# Antibody design against ferrous iron transport protein A

The surface covered by this antibody Fv on ferrous iron transport protein A, from Chloroflexota, had three parts. A helix presented arginines and an aspartate around a methionine, a neighbouring loop offered a nonpolar valine and proline, and a patch of strands led into the C-terminal tail.

Target sequence: MQQVVPREVADGSEQPQQSLTDLRPGACGRVTHIAAACQGSERRRLMDLGIVPGTLITVEMRSPAGNPTAYRVRGALIALRQEQARFVGVVALQEGAYNE

Starting design: VH: DVQLQESGPSLVKPSQTLSLTCSVTGDSISSNFWSWIRKFPGNRLEYMGYVYYGGRTEYNPSLKSRISITRDTSKNQYYLDLNSVTTEDTATYYCANEALDYWGQGTLVTVSA VL: DIVLTQSPATLSVTPGNSVSLSCRASQSIYILLHWYQQKSHESPRLLIKYASKSESGIPSRFSGSGSGTDFTLSINSVETEDFGMYFCQQSLTPPWTFGGGTKLEIK

Predicted starting complex, target first:
Amino acid sequence: MQQVVPREVADGSEQPQQSLTDLRPGACGRVTHIAAACQGSERRRLMDLGIVPGTLITVEMRSPAGNPTAYRVRGALIALRQEQARFVGVVALQEGAYNE
Amino acid sequence: DVQLQESGPSLVKPSQTLSLTCSVTGDSISSNFWSWIRKFPGNRLEYMGYVYYGGRTEYNPSLKSRISITRDTSKNQYYLDLNSVTTEDTATYYCANEALDYWGQGTLVTVSA
Amino acid sequence: DIVLTQSPATLSVTPGNSVSLSCRASQSIYILLHWYQQKSHESPRLLIKYASKSESGIPSRFSGSGSGTDFTLSINSVETEDFGMYFCQQSLTPPWTFGGGTKLEIK
Repeated sequence: MQQVVPREVADGSEQPQQSLTDLRPGACGRVTHIAAACQGSERRRLMDLGIVPGTLITVEMRSPAGNPTAYRVRGALIALRQEQARFVGVVALQEGAYNE
Repeated sequence: DVQLQESGPSLVKPSQTLSLTCSVTGDSISSNFWSWIRKFPGNRLEYMGYVYYGGRTEYNPSLKSRISITRDTSKNQYYLDLNSVTTEDTATYYCANEALDYWGQGTLVTVSA
Repeated sequence: DIVLTQSPATLSVTPGNSVSLSCRASQSIYILLHWYQQKSHESPRLLIKYASKSESGIPSRFSGSGSGTDFTLSINSVETEDFGMYFCQQSLTPPWTFGGGTKLEIK
């Protein structure tokens, strides 16, 4: 299960990078990390919500305005804006789970 | 440039608590995940658990009744306490960051009468 | 727990030759497989993360491949500094687990 559209990295190589925002509605992913670029109170908020390595997250719905998206984290429904969710690294647990 | 260093006693008697300190320099521990791993004689590695913001932890279930990982952000240190040790807890203990790309040098702890 | 089985247990090689080390998982772990090197009296060193992504500063002769249950670490043109232990580790399902290791030694 590989991401087809890799994001460019600083050294010029292409490598798959997958965040929570890359999961389509209904998909399930497991948190791998919180991106190093996410620091301070923003990072702490994600941890307070239970978004830590090993946690399972399901995309419940995405608002028509594109902001925010509802995720299920450890049984709780959590709304995240794209600016927050993009820092959450994931691996999808289902085939075809990434955005089309 | 993050550096981690383990410290603590190298010899612990059975039934006592094994207590180790990890000192972190080059970054603050307050917002990241900080791990303990051990390597038994015979090269078997075991992930023990991690501590993060608010002192929250995730432990290996095999250790959950005996392990405590805590931190002190003012000292930039985090700690391992392993209760009721036996000779089977003899191992080299490592501290490491979330990604397991920064490790301490390791400290051998021998559990012996 | 997810069991990772590494083979062979020991691999003897003459410097300059190429080798491949195997890691097999007891269930699919997708690409959540990482490779470490540990030389005598040193701590583990992360080489490859997410099956195939090299860490910064790792020589290009190290490469990783695989997904699902079958993973390979390849070392092209082994150098004398490469001898030591190699471990795989999964990060899909807690508790995270390590393979039993492959010892790479001089022939």

Binder residues are marked HC (heavy chain) or LC (light chain), and unmarked residues belong to the target. Numbering is sequential along each chain. All structures and shifts in binding came from computation, not experiment.

## The nonpolar loop and the charged helix

Round 1 combined HC F33L with LC Y30F and L92I, and predicted affinity fell sharply. In the starting design, the first reference, HC Phe33 lay against Ile34, Met47, Val52 and Pro53. LC Tyr30 hydrogen-bonded to the Leu93 backbone, presumably through the hydroxyl that phenylalanine lacks, and LC Leu92 also touched Leu93. The variant could not be placed reliably, leaving the cause unresolved.

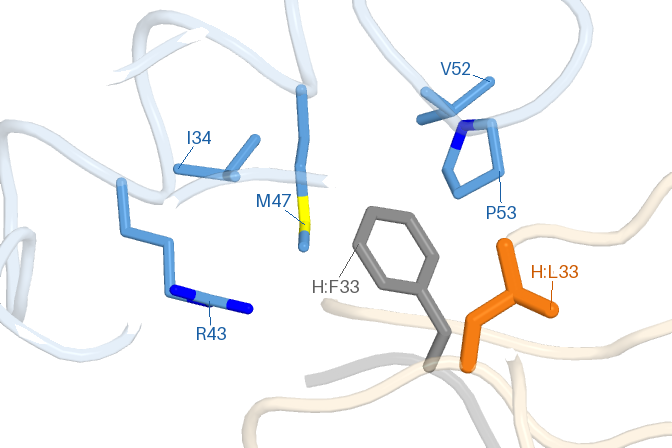
HC F33L near Ile34, Met47, Val52 and Pro53, with the old side chain gray, the new one orange and target residues blue. Dashes in these pictures mark polar contacts in a single prediction; a bond that most other predictions lack is treated as absent in the text.

In round 2, HC S31H and N32Y with LC L32A ranked far worse. HC Asn32 and the backbone of HC Ser31 had hydrogen-bonded to Arg43, while LC Leu32 rested on Val91. No dependable complex emerged, but bulky rings may have crowded Arg43, and alanine may have left Val91 uncovered.

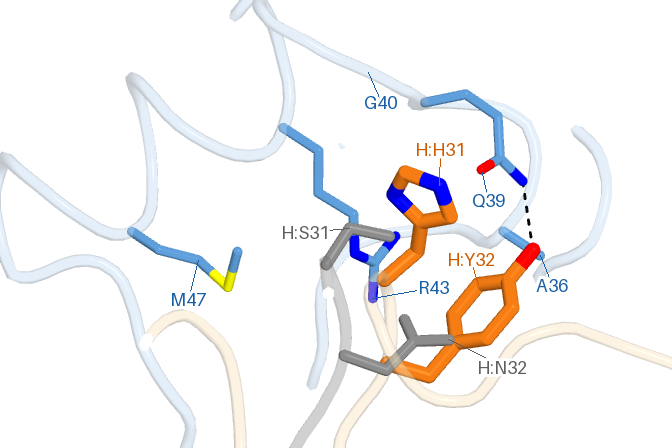
HC S31H and N32Y beside Gln39, Gly40 and Arg43.

Round 3 made HC Y50D and Y52R with LC K53R, a set predicted to be very harmful. In CDR-H2, HC Tyr50 had bonded to the Pro53 backbone and HC Tyr52 had covered Met47 and Val52; LC Lys53 only grazed Gln17. Charges plausibly suited the nonpolar patch poorly, though the new geometry was uncertain.

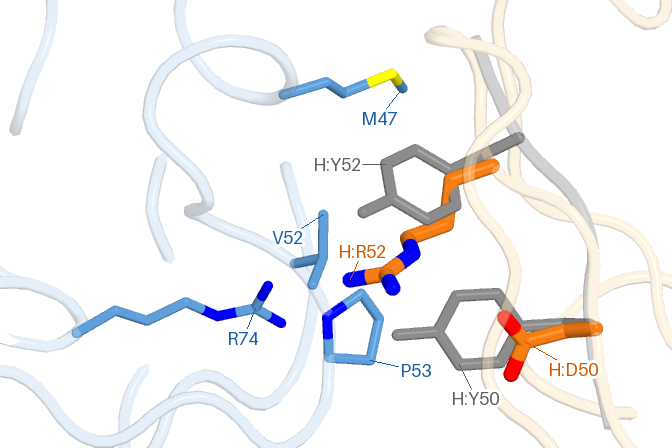
HC Y52R and Y50D laid onto the earlier pose, with Met47, Val52, Pro53 and Arg74.

With HC S31D and Y53S plus LC K53Q in round 4, predicted affinity rose. HC Asp31 kept the backbone hydrogen bond to Arg43 and added packing and a salt bridge with Arg44. HC Ser53 gave up the tyrosine's contact with Arg44 but still met Met47, and LC Gln53 had no stable partner. Pairing an acid with Arg44 was a likely benefit, although three swaps and a shifted pose prevented firm credit. This became the reference.

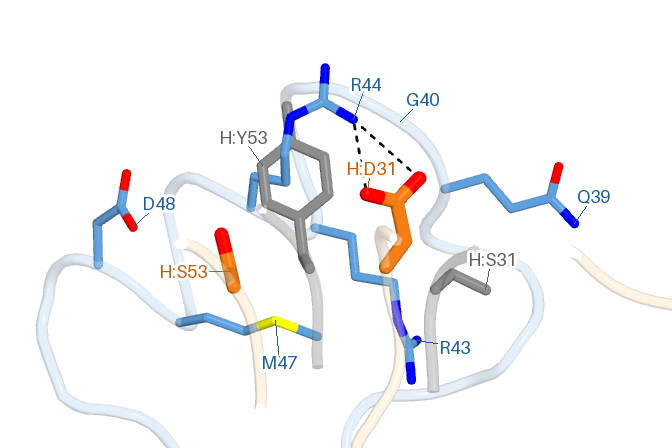
HC S31D and Y53S with Arg43, Arg44, Met47 and Asp48.

## CDR-L3 and the centre of the interface

Round 5 introduced HC Y52F with LC Y30D and P94R, and ranked far worse. LC Tyr30 had lain along Val91, Leu93 and Gln94, LC Pro94 against Gly54, and HC Tyr52 over Met47 and Val52. Charged replacements may have disrupted the light chain's close packing, but there was no trustworthy pose to check.

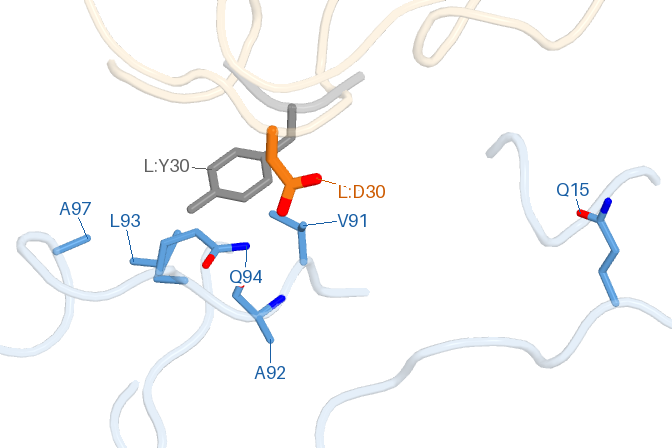
LC Y30D beside Val91, Leu93 and Gln94.

The lone swap of round 6, LC L92F, was expected to enhance affinity. Like leucine, phenylalanine touched Arg30 and bonded to it through the backbone, but it also reached Leu93. Elsewhere, LC Ile31 gained Pro16, while HC Asp31 lost its packing with Arg44 and HC Tyr50 its bond to Pro53. The broader nonpolar surface apparently outweighed those losses, and the swap was kept.

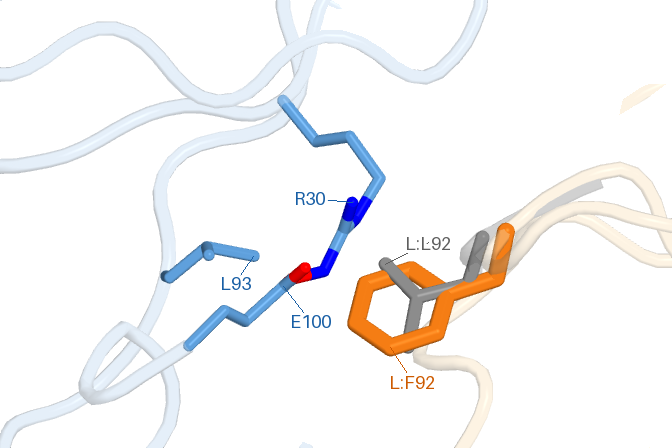
LC L92F with Arg30, Leu93 and Glu100.

Round 7 brought HC S30A and F33L with LC L32V, together predicted to be helpful. HC Ala30 brushed Arg44, where serine had made no lasting contact. HC Leu33 kept Pro53 but lost Met47 and Val52, and LC Val32 still met Thr32 and Val91. HC Glu98 traded contact with Pro53 for a salt bridge to Arg43, and LC Phe92 gained Val91. Smaller side chains may have let their neighbours settle closer. All three were carried forward, including HC F33L, which had been part of a losing set in round 1.

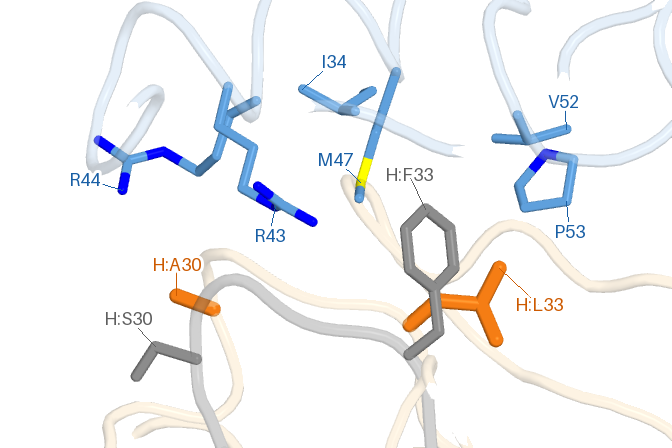
HC F33L and S30A with Arg44, Met47, Val52 and Pro53.

Predicted affinity fell steeply in round 8, after HC A30L and L33A with LC F92G. Glycine removed the ring that had spanned Arg30, Val91 and Leu93, alanine shortened the side chain on Pro53, and leucine added bulk near Arg44. Lost packing was a reasonable suspect, although the complex could not be modelled with confidence.

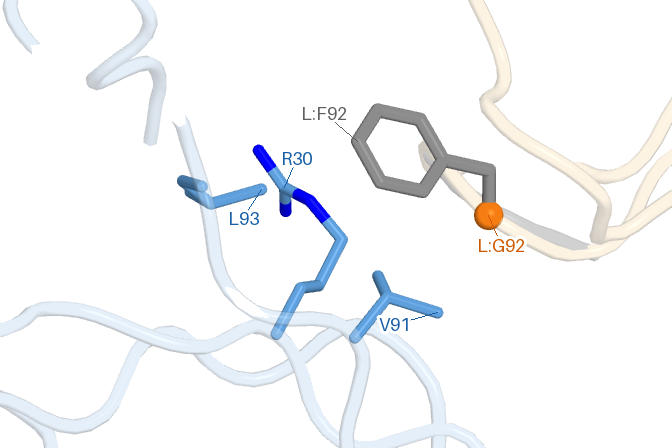
LC F92G laid onto the earlier pose, with Arg30, Val91 and Leu93.

Round 9 tried LC T93I, predicted to be harmless but no improvement. Isoleucine turned a glancing contact with Arg30 into real packing, while LC Phe92 lost its backbone bond to that arginine. The effects may have cancelled, and the reference stood.

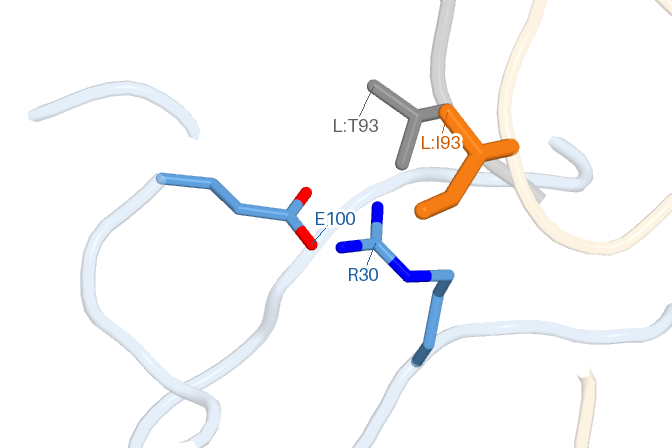
LC T93I beside Arg30 and Glu100.

## Polar partners of the helix

In round 10, HC L33Q and E98D with LC Y50S were expected to reduce affinity greatly. The original residues had met Pro53, Arg43 and Thr32, respectively. No reliable arrangement was found; the shorter acid may have struggled to reach Arg43, and the polar replacements probably packed less well.

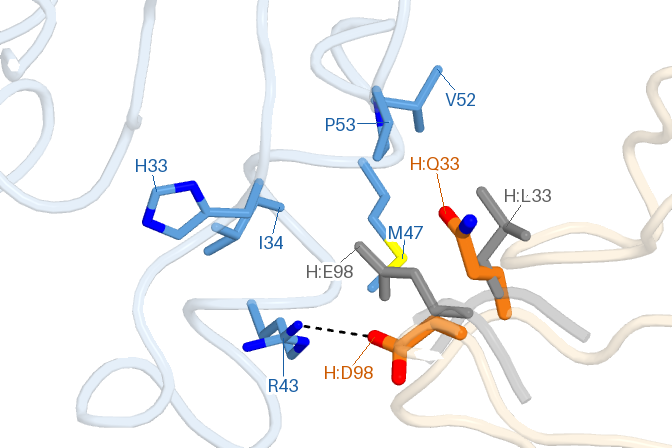
HC E98D and L33Q with Arg43, Met47, Val52 and Pro53.

HC S53Q, in round 11, ranked about level with the reference. Glutamine retained serine's Met47 contact and hydrogen bond to Asp48, adding packing against Arg44 and Asp48. However, the salt bridge from HC Glu58 to Arg74 and the backbone bond from LC Phe92 to Arg30 disappeared, perhaps offsetting the gain. Serine stayed.

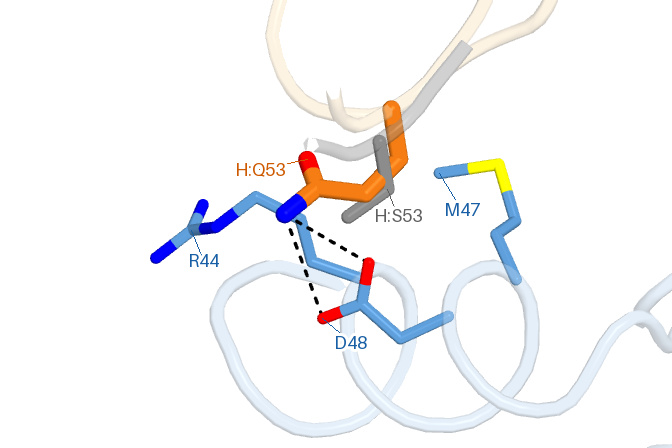
HC S53Q with Arg44, Met47 and Asp48.

## CDR-L1 along the strands and tail

Round 12 joined HC A30V to LC Y30R and Y50H, and predicted affinity fell. LC Arg30 kept Val91, bonded to the Ala92 backbone and formed a salt bridge with Glu95, but lost tyrosine's hold on Leu93 and Gln94. LC His50 only skimmed Thr32, and HC Val30 remained at the edge of Arg44. The new polar links seemingly did not repay the lost aromatic packing, even with HC Leu33 reaching Met47 and Val52.

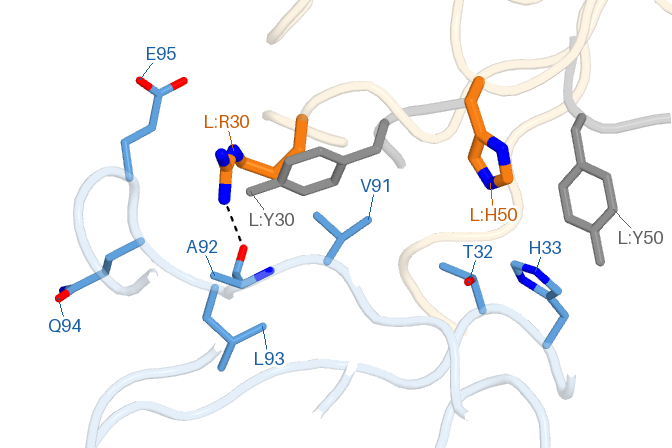
LC Y30R and Y50H with Thr32, Val91, Ala92 and Glu95.

LC Y30W, V32T and W96F ranked worse in round 13. LC Trp30 covered Val91 and Leu93 without tyrosine's bond to the Gln94 backbone. LC Thr32 lost contact with the target's Thr32, and LC Phe96 kept Pro53 but not Gly54. The Arg74 salt bridge also went, as did LC Phe92's Arg30 bond and Val91 contact, so no single loss could be blamed.

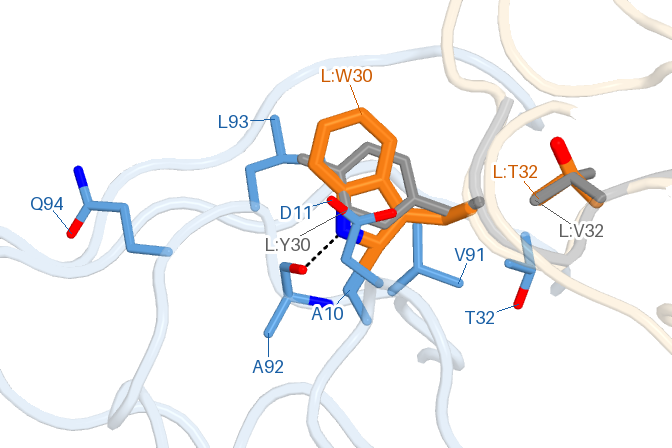
LC Y30W and V32T near Thr32, Val91, Leu93 and Gln94.

Round 14 made HC D31N and S53W with LC Y30M, predicted to be strongly harmful. HC Asn31 reduced the Arg44 salt bridge to a hydrogen bond, and HC Trp53 leaned on Arg44 instead of engaging Met47 and Asp48. LC Met30 lay along Val91, Ala92 and Leu93 but made no bond to Gln94. Weakening several polar anchors at once probably explained the drop.

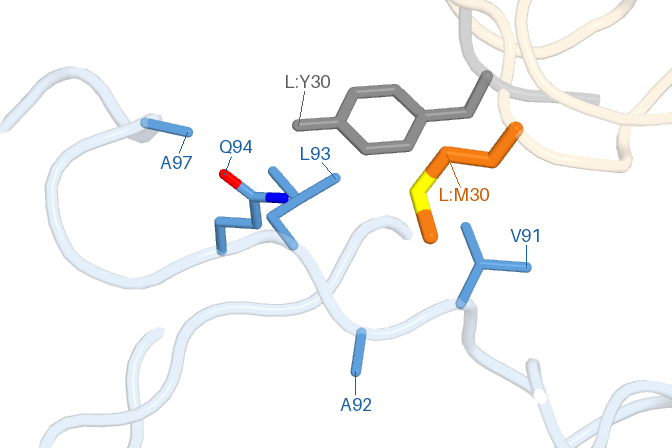
LC Y30M with Val91, Ala92, Leu93 and Gln94.

## The aromatic residues around Pro53

Round 15 tested LC W96F alone, and predicted affinity rose. The smaller ring stayed on Pro53 and released Gly54, while the Arg74 salt bridge and LC Phe92's backbone bond to Arg30 were lost. These contacts did not explain the gain. The variant became the reference, and its result suggested that round 13 had suffered from the other swaps or from the combination.

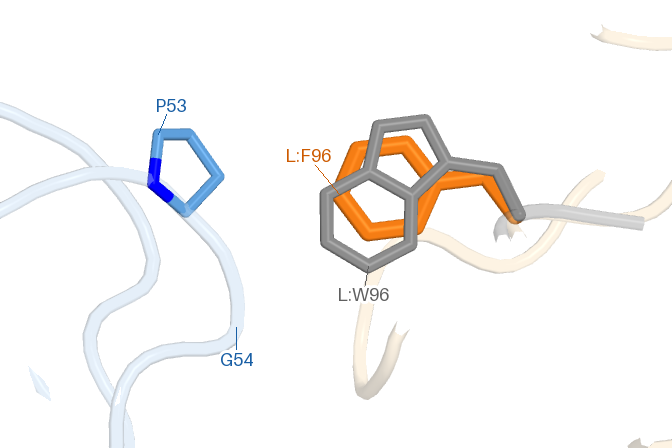
LC W96F beside Pro53 and Gly54.

In round 16, HC Y50F and E98R with LC Y30W ranked far worse. HC Tyr50 had only grazed Val52 and Pro53, whereas HC Glu98 had paired with Arg43 and LC Tyr30 had bonded to the Gln94 backbone. Repulsion between arginines was a plausible cause, but the variant's placement was too uncertain to confirm it.

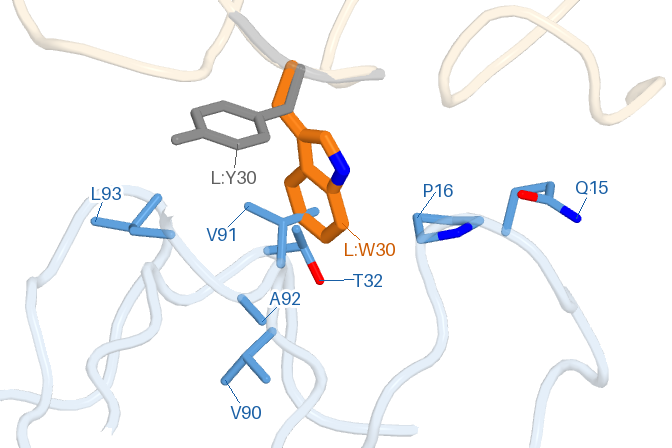
LC Y30W laid onto the earlier pose, with Val91, Ala92 and Leu93.

## The whole interface

The best design came from round 15 and ranked far better than the start. It carried HC S30A, S31D, F33L and Y53S with LC L32V, K53Q, L92F and W96F, and its interface was predicted with confidence.

Final design: VH: DVQLQESGPSLVKPSQTLSLTCSVTGDSIADNLWSWIRKFPGNRLEYMGYVYSGGRTEYNPSLKSRISITRDTSKNQYYLDLNSVTTEDTATYYCANEALDYWGQGTLVTVSA VL: DIVLTQSPATLSVTPGNSVSLSCRASQSIYIVLHWYQQKSHESPRLLIKYASQSESGIPSRFSGSGSGTDFTLSINSVETEDFGMYFCQQSFTPPFTFGGGTKLEIK

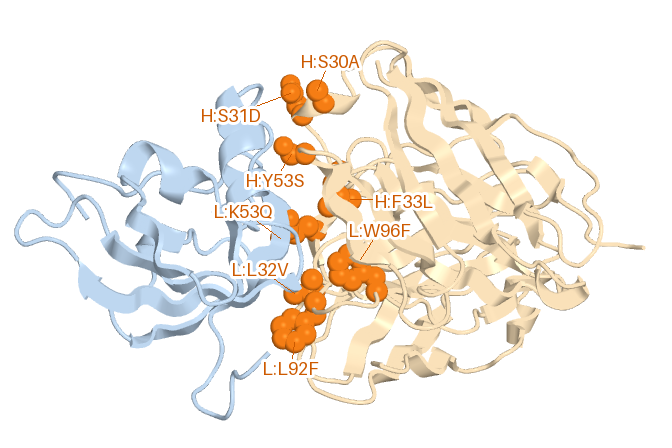
The final complex, with the target pale blue, the binder pale orange and side chains that differ from the start as orange spheres.

At the helix, the predictions favored complementary charges and small polar groups: HC Asp31 for Arg44, HC Glu98 and HC Asn32 for Arg43, and HC Arg56 and HC Ser53 for Asp48, with glutamine tolerated at HC 53. Around Met47 and the nonpolar loop, they favored uncharged packing from HC Tyr52, HC Leu33, LC Pro94 and LC Phe96. Along the strands and tail, the preferred set was LC Phe92 across Arg30, Val91 and Leu93, LC Val32 and LC Tyr50 on Thr32, and LC Tyr30 supplying both a ring and a hydrogen bond.

The clearest evidence supported phenylalanine at LC 92 and LC 96, each tested alone. The warnings came from combined swaps and were less certain: the predictions disfavored replacing LC Tyr30 or HC Glu98, putting charges on the nonpolar patch, and cutting central packing residues down to alanine or glycine.